Scientist: The target is an NAD(P)H-dependent FMN reductase, with this sequence: MSKLNIGIILGSTRQGRLSPQVGEWVKKVADGRNDANYEIVDIVDYKLPFFGEADATEQAKAWNEKLFALDGFVFIAQEYNHSITGALKNAIDYAREAWNNKAAGIVSYGSVGGARAAEHLRGILGEVSVADVRVQVALSLFTDFENMSVFKPADLHLTNLNAMLDQVIAWSGALKTIR

The starting nanobody, numbered sequentially along its chain, is: QVQLVESGGGLVQAGGSLRLSCAVSGRISDNVLMGWFRQAPGKEREFVATIVVFRNLLLYADSVKGRFTISRDTAKNMVFLQMNSLKIEDTALYYCAVIEIPLKAPRRAYELYFYWGQGTQVTVSS

Colleague: All structures and outcomes here are computed predictions, with no binding measured.

Scientist: Would the binder's Leu59Asp variant bind less well than the starting design?

Colleague: Yes, much less well in the prediction. Leu59, in CDR2, rests against the target's Ser129, while the aspartate variant finds no reliable binding position. Partly burying a charge there is probably costly.

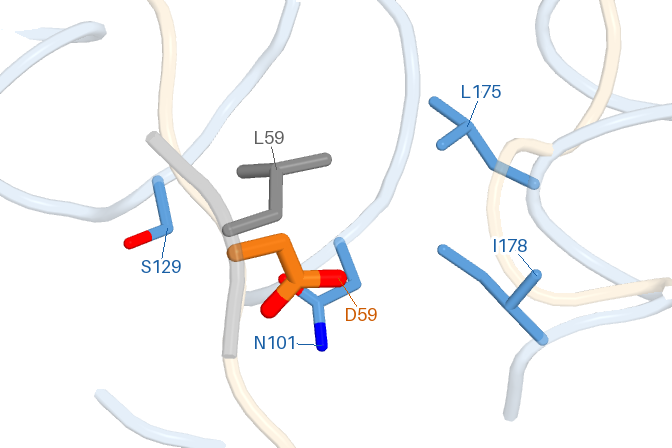
Leu59Asp is overlaid on the earlier pose near Ser129 and Ile178, with the old side chain gray, the new one orange and target residues blue. In every panel, a dashed line is a polar contact in that particular model; some don't hold up in repeat predictions, and the text doesn't count them.

Scientist: Which direction does affinity move with Leu57Tyr?

Colleague: Sharply downward, as modelled. This CDR2 leucine lies against the target's Gly126 and Ala131, and with tyrosine the complex becomes uncertain. Such small residues may let the backbone come too close to accommodate a ring.

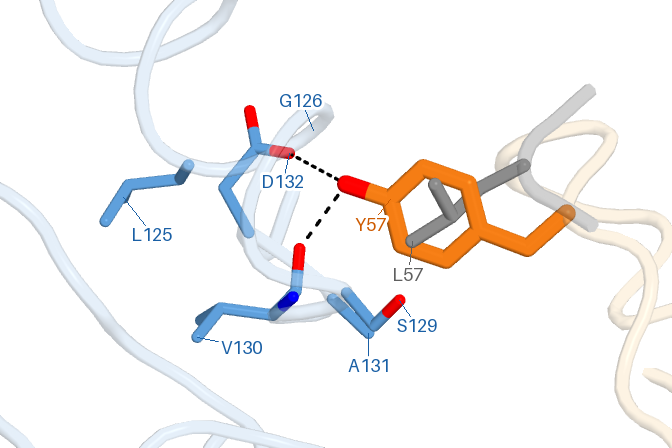
Leu57Tyr is shown near the target's Gly126, Ser129 and Ala131.

Scientist: Tell me whether Val52Ile affects binding.

Colleague: It seems to: predicted binding weakens greatly. Val52, in CDR2, touches the target's Ala131 and Trp171, but the isoleucine variant has no dependable placement. The fit may be too exact for an extra carbon.

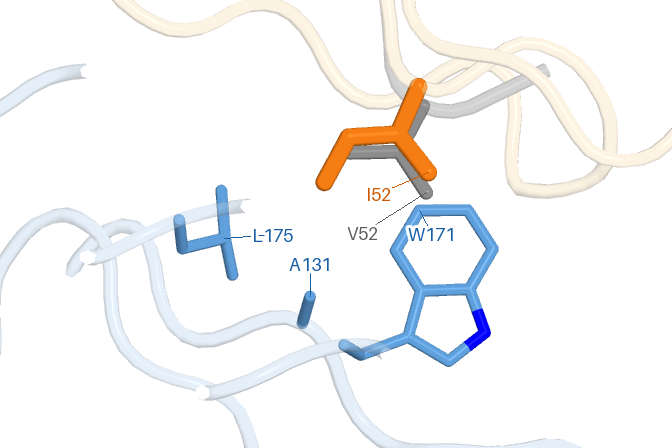
Val52Ile is shown with the target's Ala131, Trp171 and Leu175.

Scientist: Does Arg108His hurt binding?

Colleague: No, it is predicted to help, and becomes the running best. Arg108, in CDR3, has no lasting target contact, and histidine only grazes the target's Met1. Framework residue Phe37 also gains contact with the target's Ile178, though these changes hardly explain the improvement.

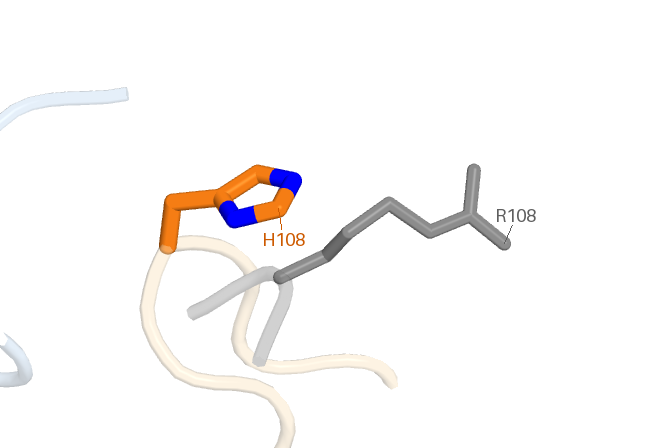
Arg108His is shown with the old binder overlaid on the new pose and no target residue close enough to draw.

Scientist: Does the Val52Pro variant bind more tightly than the running best?

Colleague: No, computed binding is far weaker. Valine's fit against the target's Ala131 and Trp171 gives way to an uncertain complex. Proline restricts the backbone and, like isoleucine, probably cannot match the shape needed here.

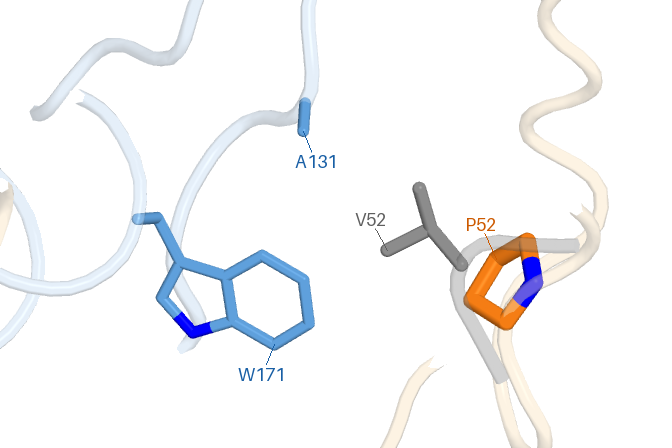
Val52Pro is overlaid on the earlier pose beside the target's Ala131 and Trp171.

Scientist: Determine whether Tyr110Ile retains, exceeds or falls short of the running best's binding.

Colleague: It falls short in the prediction. This CDR3 tyrosine has no persistent contact in the running best, and isoleucine only brushes the target's Ile169, Ala170 and Gly173. The binder's Ile101 gains contact with the target's Ala174, but its Arg55 loses a hydrogen bond to the target's Arg122 backbone, and its Asp62 nears the target's like-charged Glu97. Those last two shifts may explain the loss.

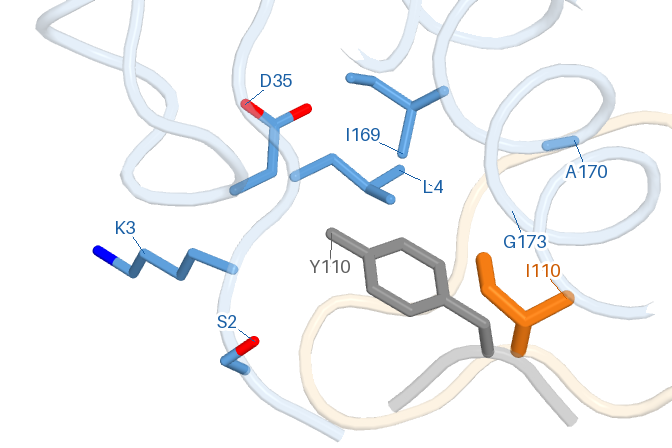
Tyr110Ile is shown with target residues including Ile169, Ala170 and Gly173.

Scientist: Would Asn31Thr together with Phe54Leu bind less well than the running best?

Colleague: Yes, far less well, by prediction. Asn31, in CDR1, touches and hydrogen-bonds to the target's Trp171, while Phe54, in CDR2, covers Asp132, Val133, Arg134 and Trp171. The double variant cannot be placed reliably. Losing either the hydrogen bond or the broad aromatic face could be responsible.

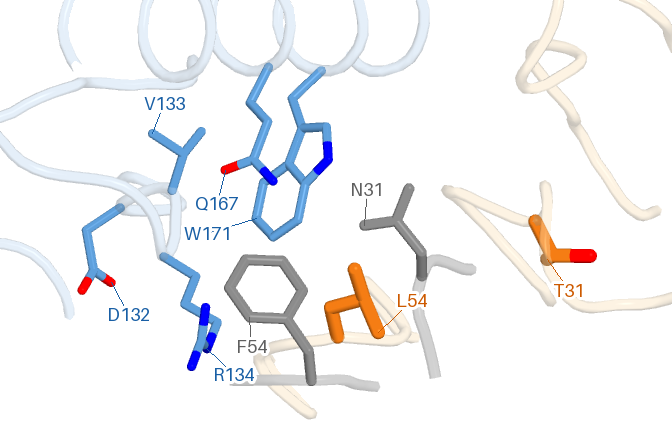
Asn31Thr and Phe54Leu are shown near the target's Asp132, Val133, Arg134 and Trp171.

Scientist: Which way does affinity move with Lys104Asn?

Colleague: Steeply downward in the model. Lys104, in CDR3, leans on the target's Asp166, and with asparagine no trustworthy arrangement emerges. A long, positive side chain plausibly suits that acidic neighbor better than a short, neutral one.

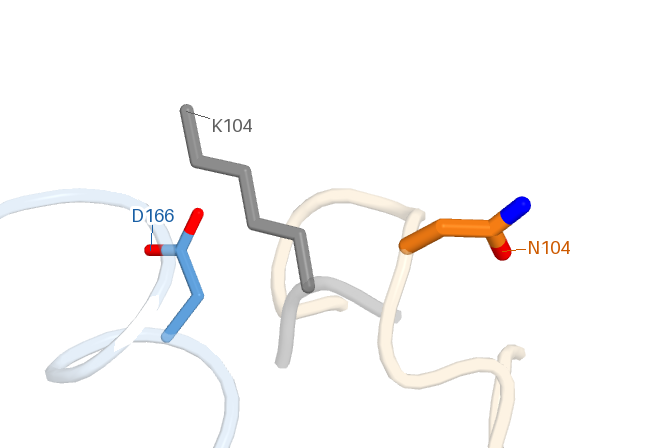
Lys104Asn is overlaid on the earlier pose beside the target's Asp166.

Scientist: Tell me whether Ile101Asp affects binding.

Colleague: It seems to: computed binding weakens severely. Ile101, in CDR3, sits on Ala170 and Trp171 of a target helix, whereas the aspartate variant has no clear docking position. That largely nonpolar patch probably cannot repay the cost of stripping water from a carboxylate.

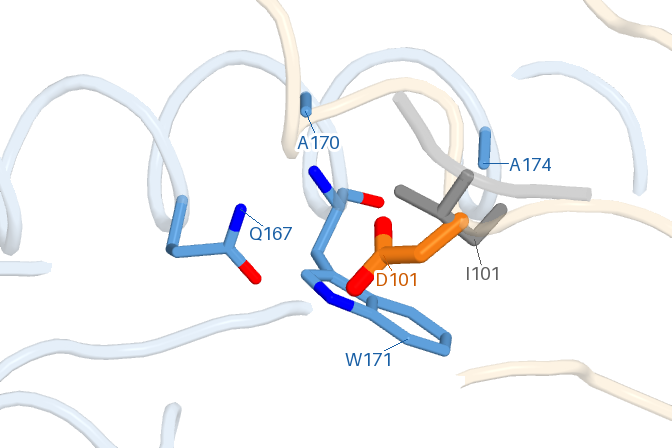
Ile101Asp is overlaid on the earlier pose near the target's Ala170, Trp171 and Ala174.

Scientist: Does Arg55Ser hurt binding?

Colleague: Yes, it is predicted to hurt badly. Arg55, in CDR2, lies against the target's Asp132, forms a salt bridge with it and hydrogen-bonds to the Arg122 backbone. With serine the complex is poorly defined, presumably because both reach and charge are gone.

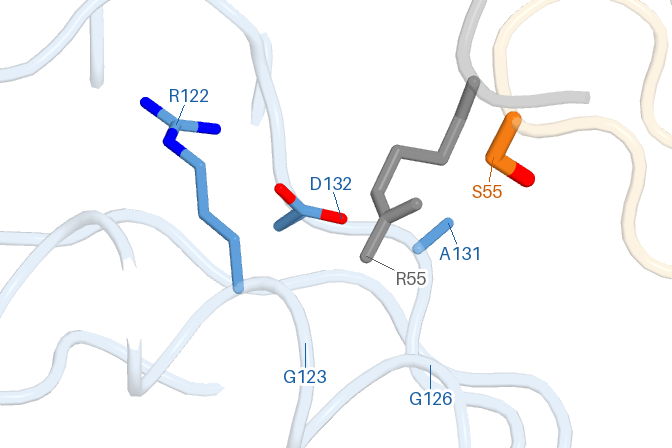
Arg55Ser is shown with target residues including Arg122 and Asp132.

Scientist: Does Pro102Met bind more tightly than the running best?

Colleague: Yes, much more tightly in the prediction, so it is carried forward. Pro102, in CDR3, skims the target's Gln167 and Ala170, while methionine makes no lasting contact. Elsewhere, the binder's Leu33 and Ile101 gain contact with the target's Ala174, and His108 hydrogen-bonds to the target's Arg33, though the binder's Asn31 stops packing against Trp171. Removing proline may free the loop to settle better.

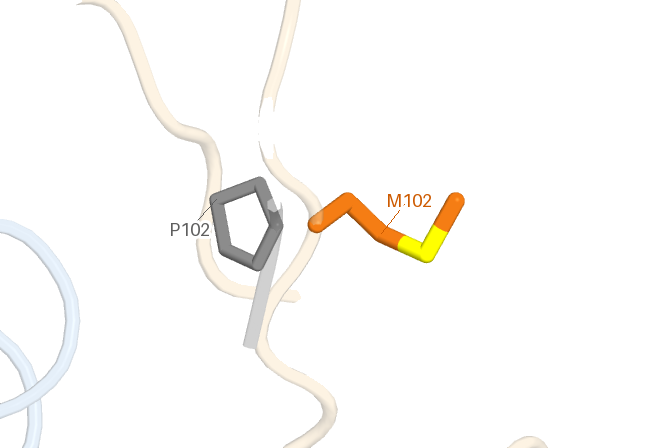
Pro102Met is shown with no target residue near enough to draw.

Scientist: Does Leu59Val retain, exceed or fall short of the running best's binding?

Colleague: It falls far short, as modelled. Leucine now touches the target's Asn101 and Ser129, and valine trades Ser129 for Ile178. The binder's Leu33, Val52 and Phe54 lose contact with the target's Leu175, Ala131 and Arg134, respectively. Arg55 gains a hydrogen bond to the target's Asp132 backbone but approaches the positive Arg122. Taken with the aspartate result, this suggests leucine's size and shape matter as well as its nonpolar character.

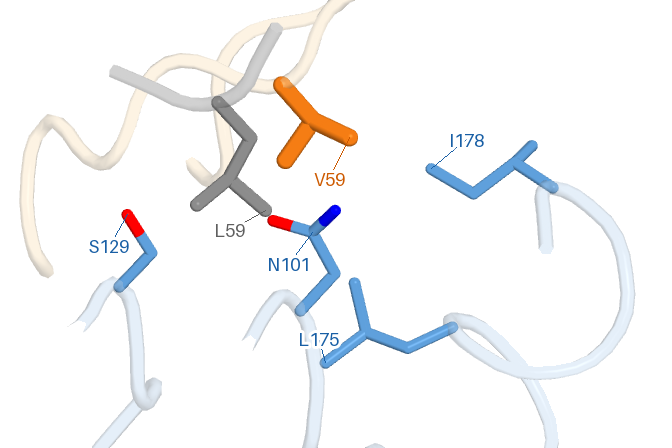
Leu59Val is shown with the target's Asn101, Ser129, Leu175 and Ile178.

Scientist: Would Ile101Val with Pro106Ala bind less well than the running best?

Colleague: No, it is expected to bind better, and both mutations are kept. Valine holds on to the target's Ala170 and Trp171 but gives up Ala174, and the binder's Val52 loses the target's Ala131. Neither proline nor alanine at CDR3 position 106 makes steady contact. The contacts don't explain the gain, and neither mutation can be credited alone.

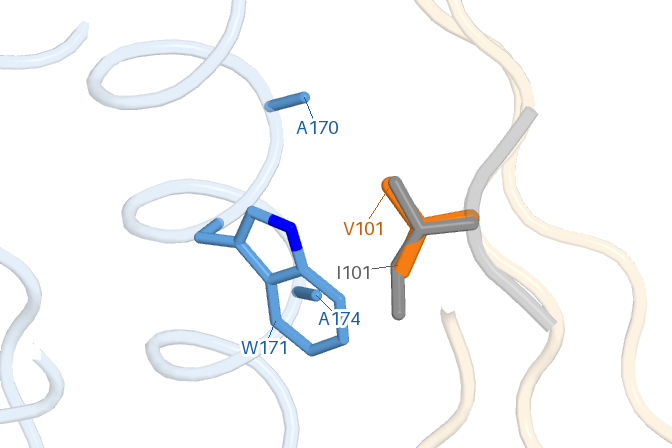
Ile101Val is shown with the target's Ala170, Trp171 and Ala174.

Scientist: Where does affinity go with Leu57Arg?

Colleague: Far downward, by prediction. Leu57 now spans the target's Gly126, Ser129, Val130 and Ala131, but the arginine variant finds no convincing position. A long, charged side chain probably fits this uncharged surface poorly.

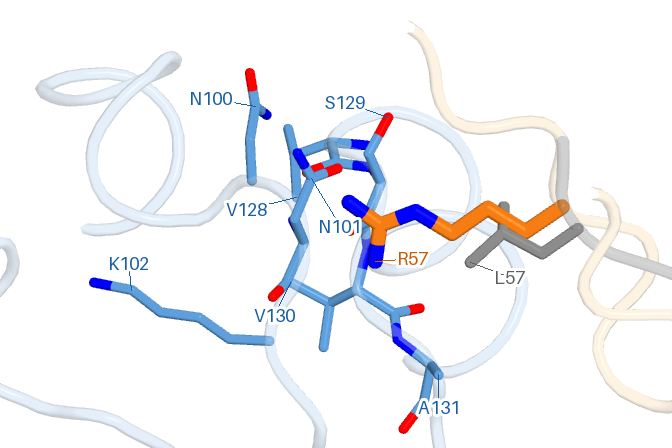
Leu57Arg is overlaid on the earlier pose near target residues including Ser129, Val130 and Ala131.

Scientist: Tell me whether Leu57Phe affects binding.

Colleague: It seems to: modelled binding weakens greatly. Phenylalanine keeps the target's Ser129, Val130 and Ala131 but loses Gly126, while the binder's Leu103 picks up the target's Asp166. Since tyrosine, arginine and phenylalanine all fare badly, extra bulk is the likely shared problem.

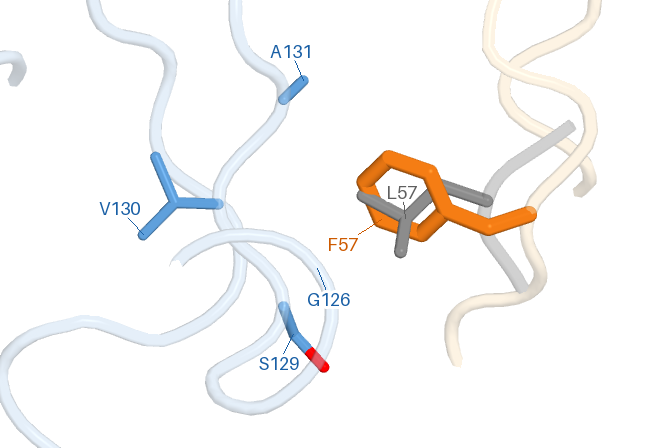
Leu57Phe is shown with the target's Gly126, Ser129, Val130 and Ala131.

Scientist: Does Leu33Tyr hurt binding?

Colleague: Yes, heavily, in the prediction. Leu33, in CDR1, nestles against Trp171, Ala174 and Leu175 on the target helix, and tyrosine leaves the binder's placement uncertain. Its larger ring and polar tip may not fit that hydrophobic patch.

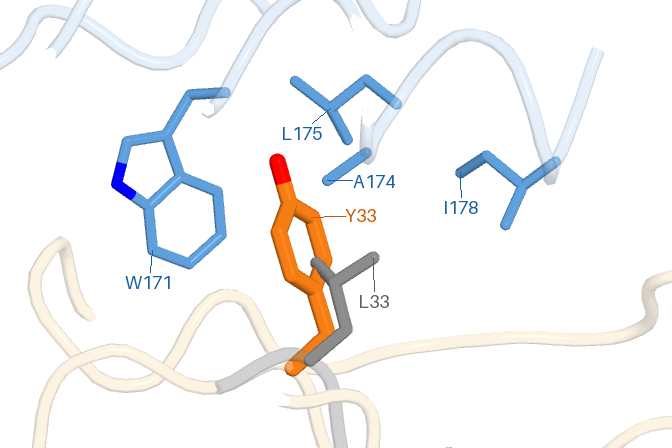
Leu33Tyr is overlaid on the earlier pose near the target's Trp171, Ala174 and Leu175.

Scientist: Does the reversion His108Arg bind more tightly than the running best?

Colleague: No, predicted binding is essentially unchanged, and histidine stays. His108 now hydrogen-bonds to the target's Arg33 and Asp166 and touches Arg33 and Asp35. Arginine keeps only the Arg33 contact, bringing like charges together. The contacts don't explain the tie, but histidine's earlier advantage seems to depend on the surrounding sequence.

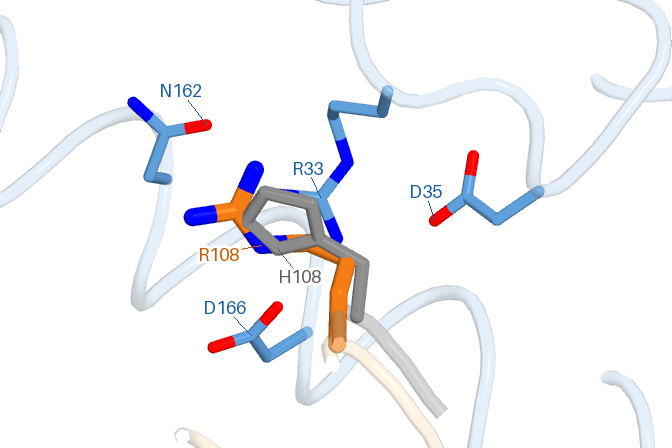
His108Arg is shown with the target's Arg33, Asp35, Asn162 and Asp166.

Scientist: Determine whether Arg55Ala with His108Arg retains, exceeds or falls short of the running best's binding.

Colleague: It falls short, as computed. Ala55 makes no lasting contact, giving up arginine's links to the target's Asp132 and Arg122, and the binder's Phe54 also loses Asp132. Arg108 again exchanges histidine's hydrogen bonds for a like-charge encounter with the target's Arg33. Because His108Arg alone changes little, Arg55Ala is the likely cause.

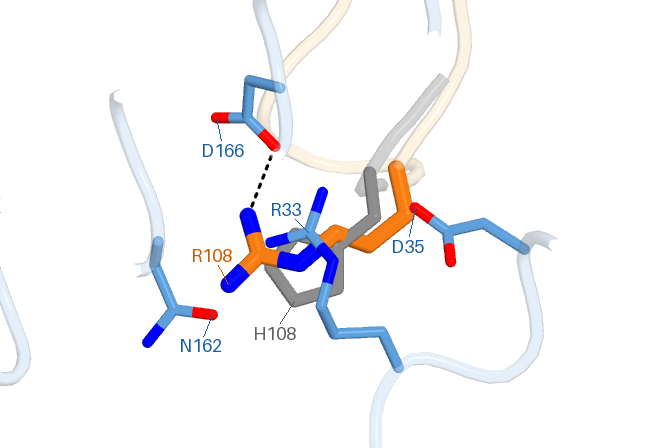
His108Arg is shown in the double variant with the target's Arg33, Asp35, Asn162 and Asp166.

Scientist: Which design is best overall?

Colleague: The one carrying Ile101Val, Pro102Met, Pro106Ala and Arg108His, all in CDR3. It has a confidently modelled interface and is predicted to bind far better than the start. Its sequence is: QVQLVESGGGLVQAGGSLRLSCAVSGRISDNVLMGWFRQAPGKEREFVATIVVFRNLLLYADSVKGRFTISRDTAKNMVFLQMNSLKIEDTALYYCAVIEVMLKAARHAYELYFYWGQGTQVTVSS

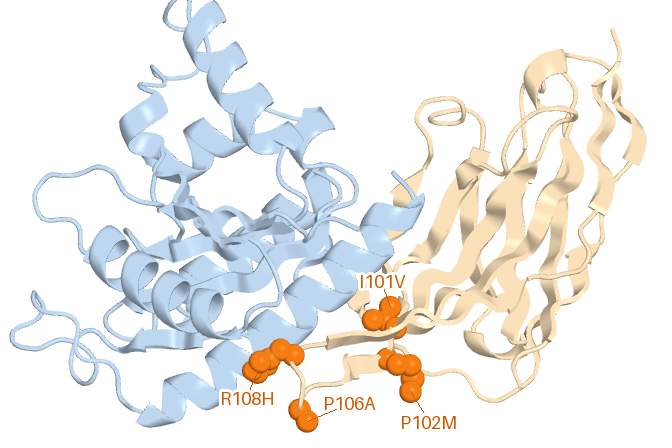
The final complex is shown with the target pale blue, the binder pale orange and the side chains that differ from the start as orange spheres.

Scientist: What does this target want from a binder?

Colleague: The predictions favor compact hydrophobic side chains around the target's Trp171: leucine at binder position 33, valine at 52, and valine or isoleucine at 101. Leucines at 57 and 59 suit the surface around the target's Ser129, and Arg55 supplies the reach and positive charge for its Asp132.

The binder's Phe54 covers the target's Asp132 to Arg134 and Trp171, though it is never changed alone. Its Asp30 pairs with the target's Arg134, and Phe47, Tyr110, Leu112 and Phe114 extend contact along the helix from Ile169 to Ile178. Of these last residues, only Tyr110 is tested, and it is preferred to isoleucine.

In CDR3, the predictions favor methionine over proline at 102 and lysine over asparagine at 104, while histidine at 108 is optional in the final sequence. They argue against aspartate at 59 or 101, extra bulk at 33, 52 or 57, proline at 52, and shorter side chains at 55 or 59.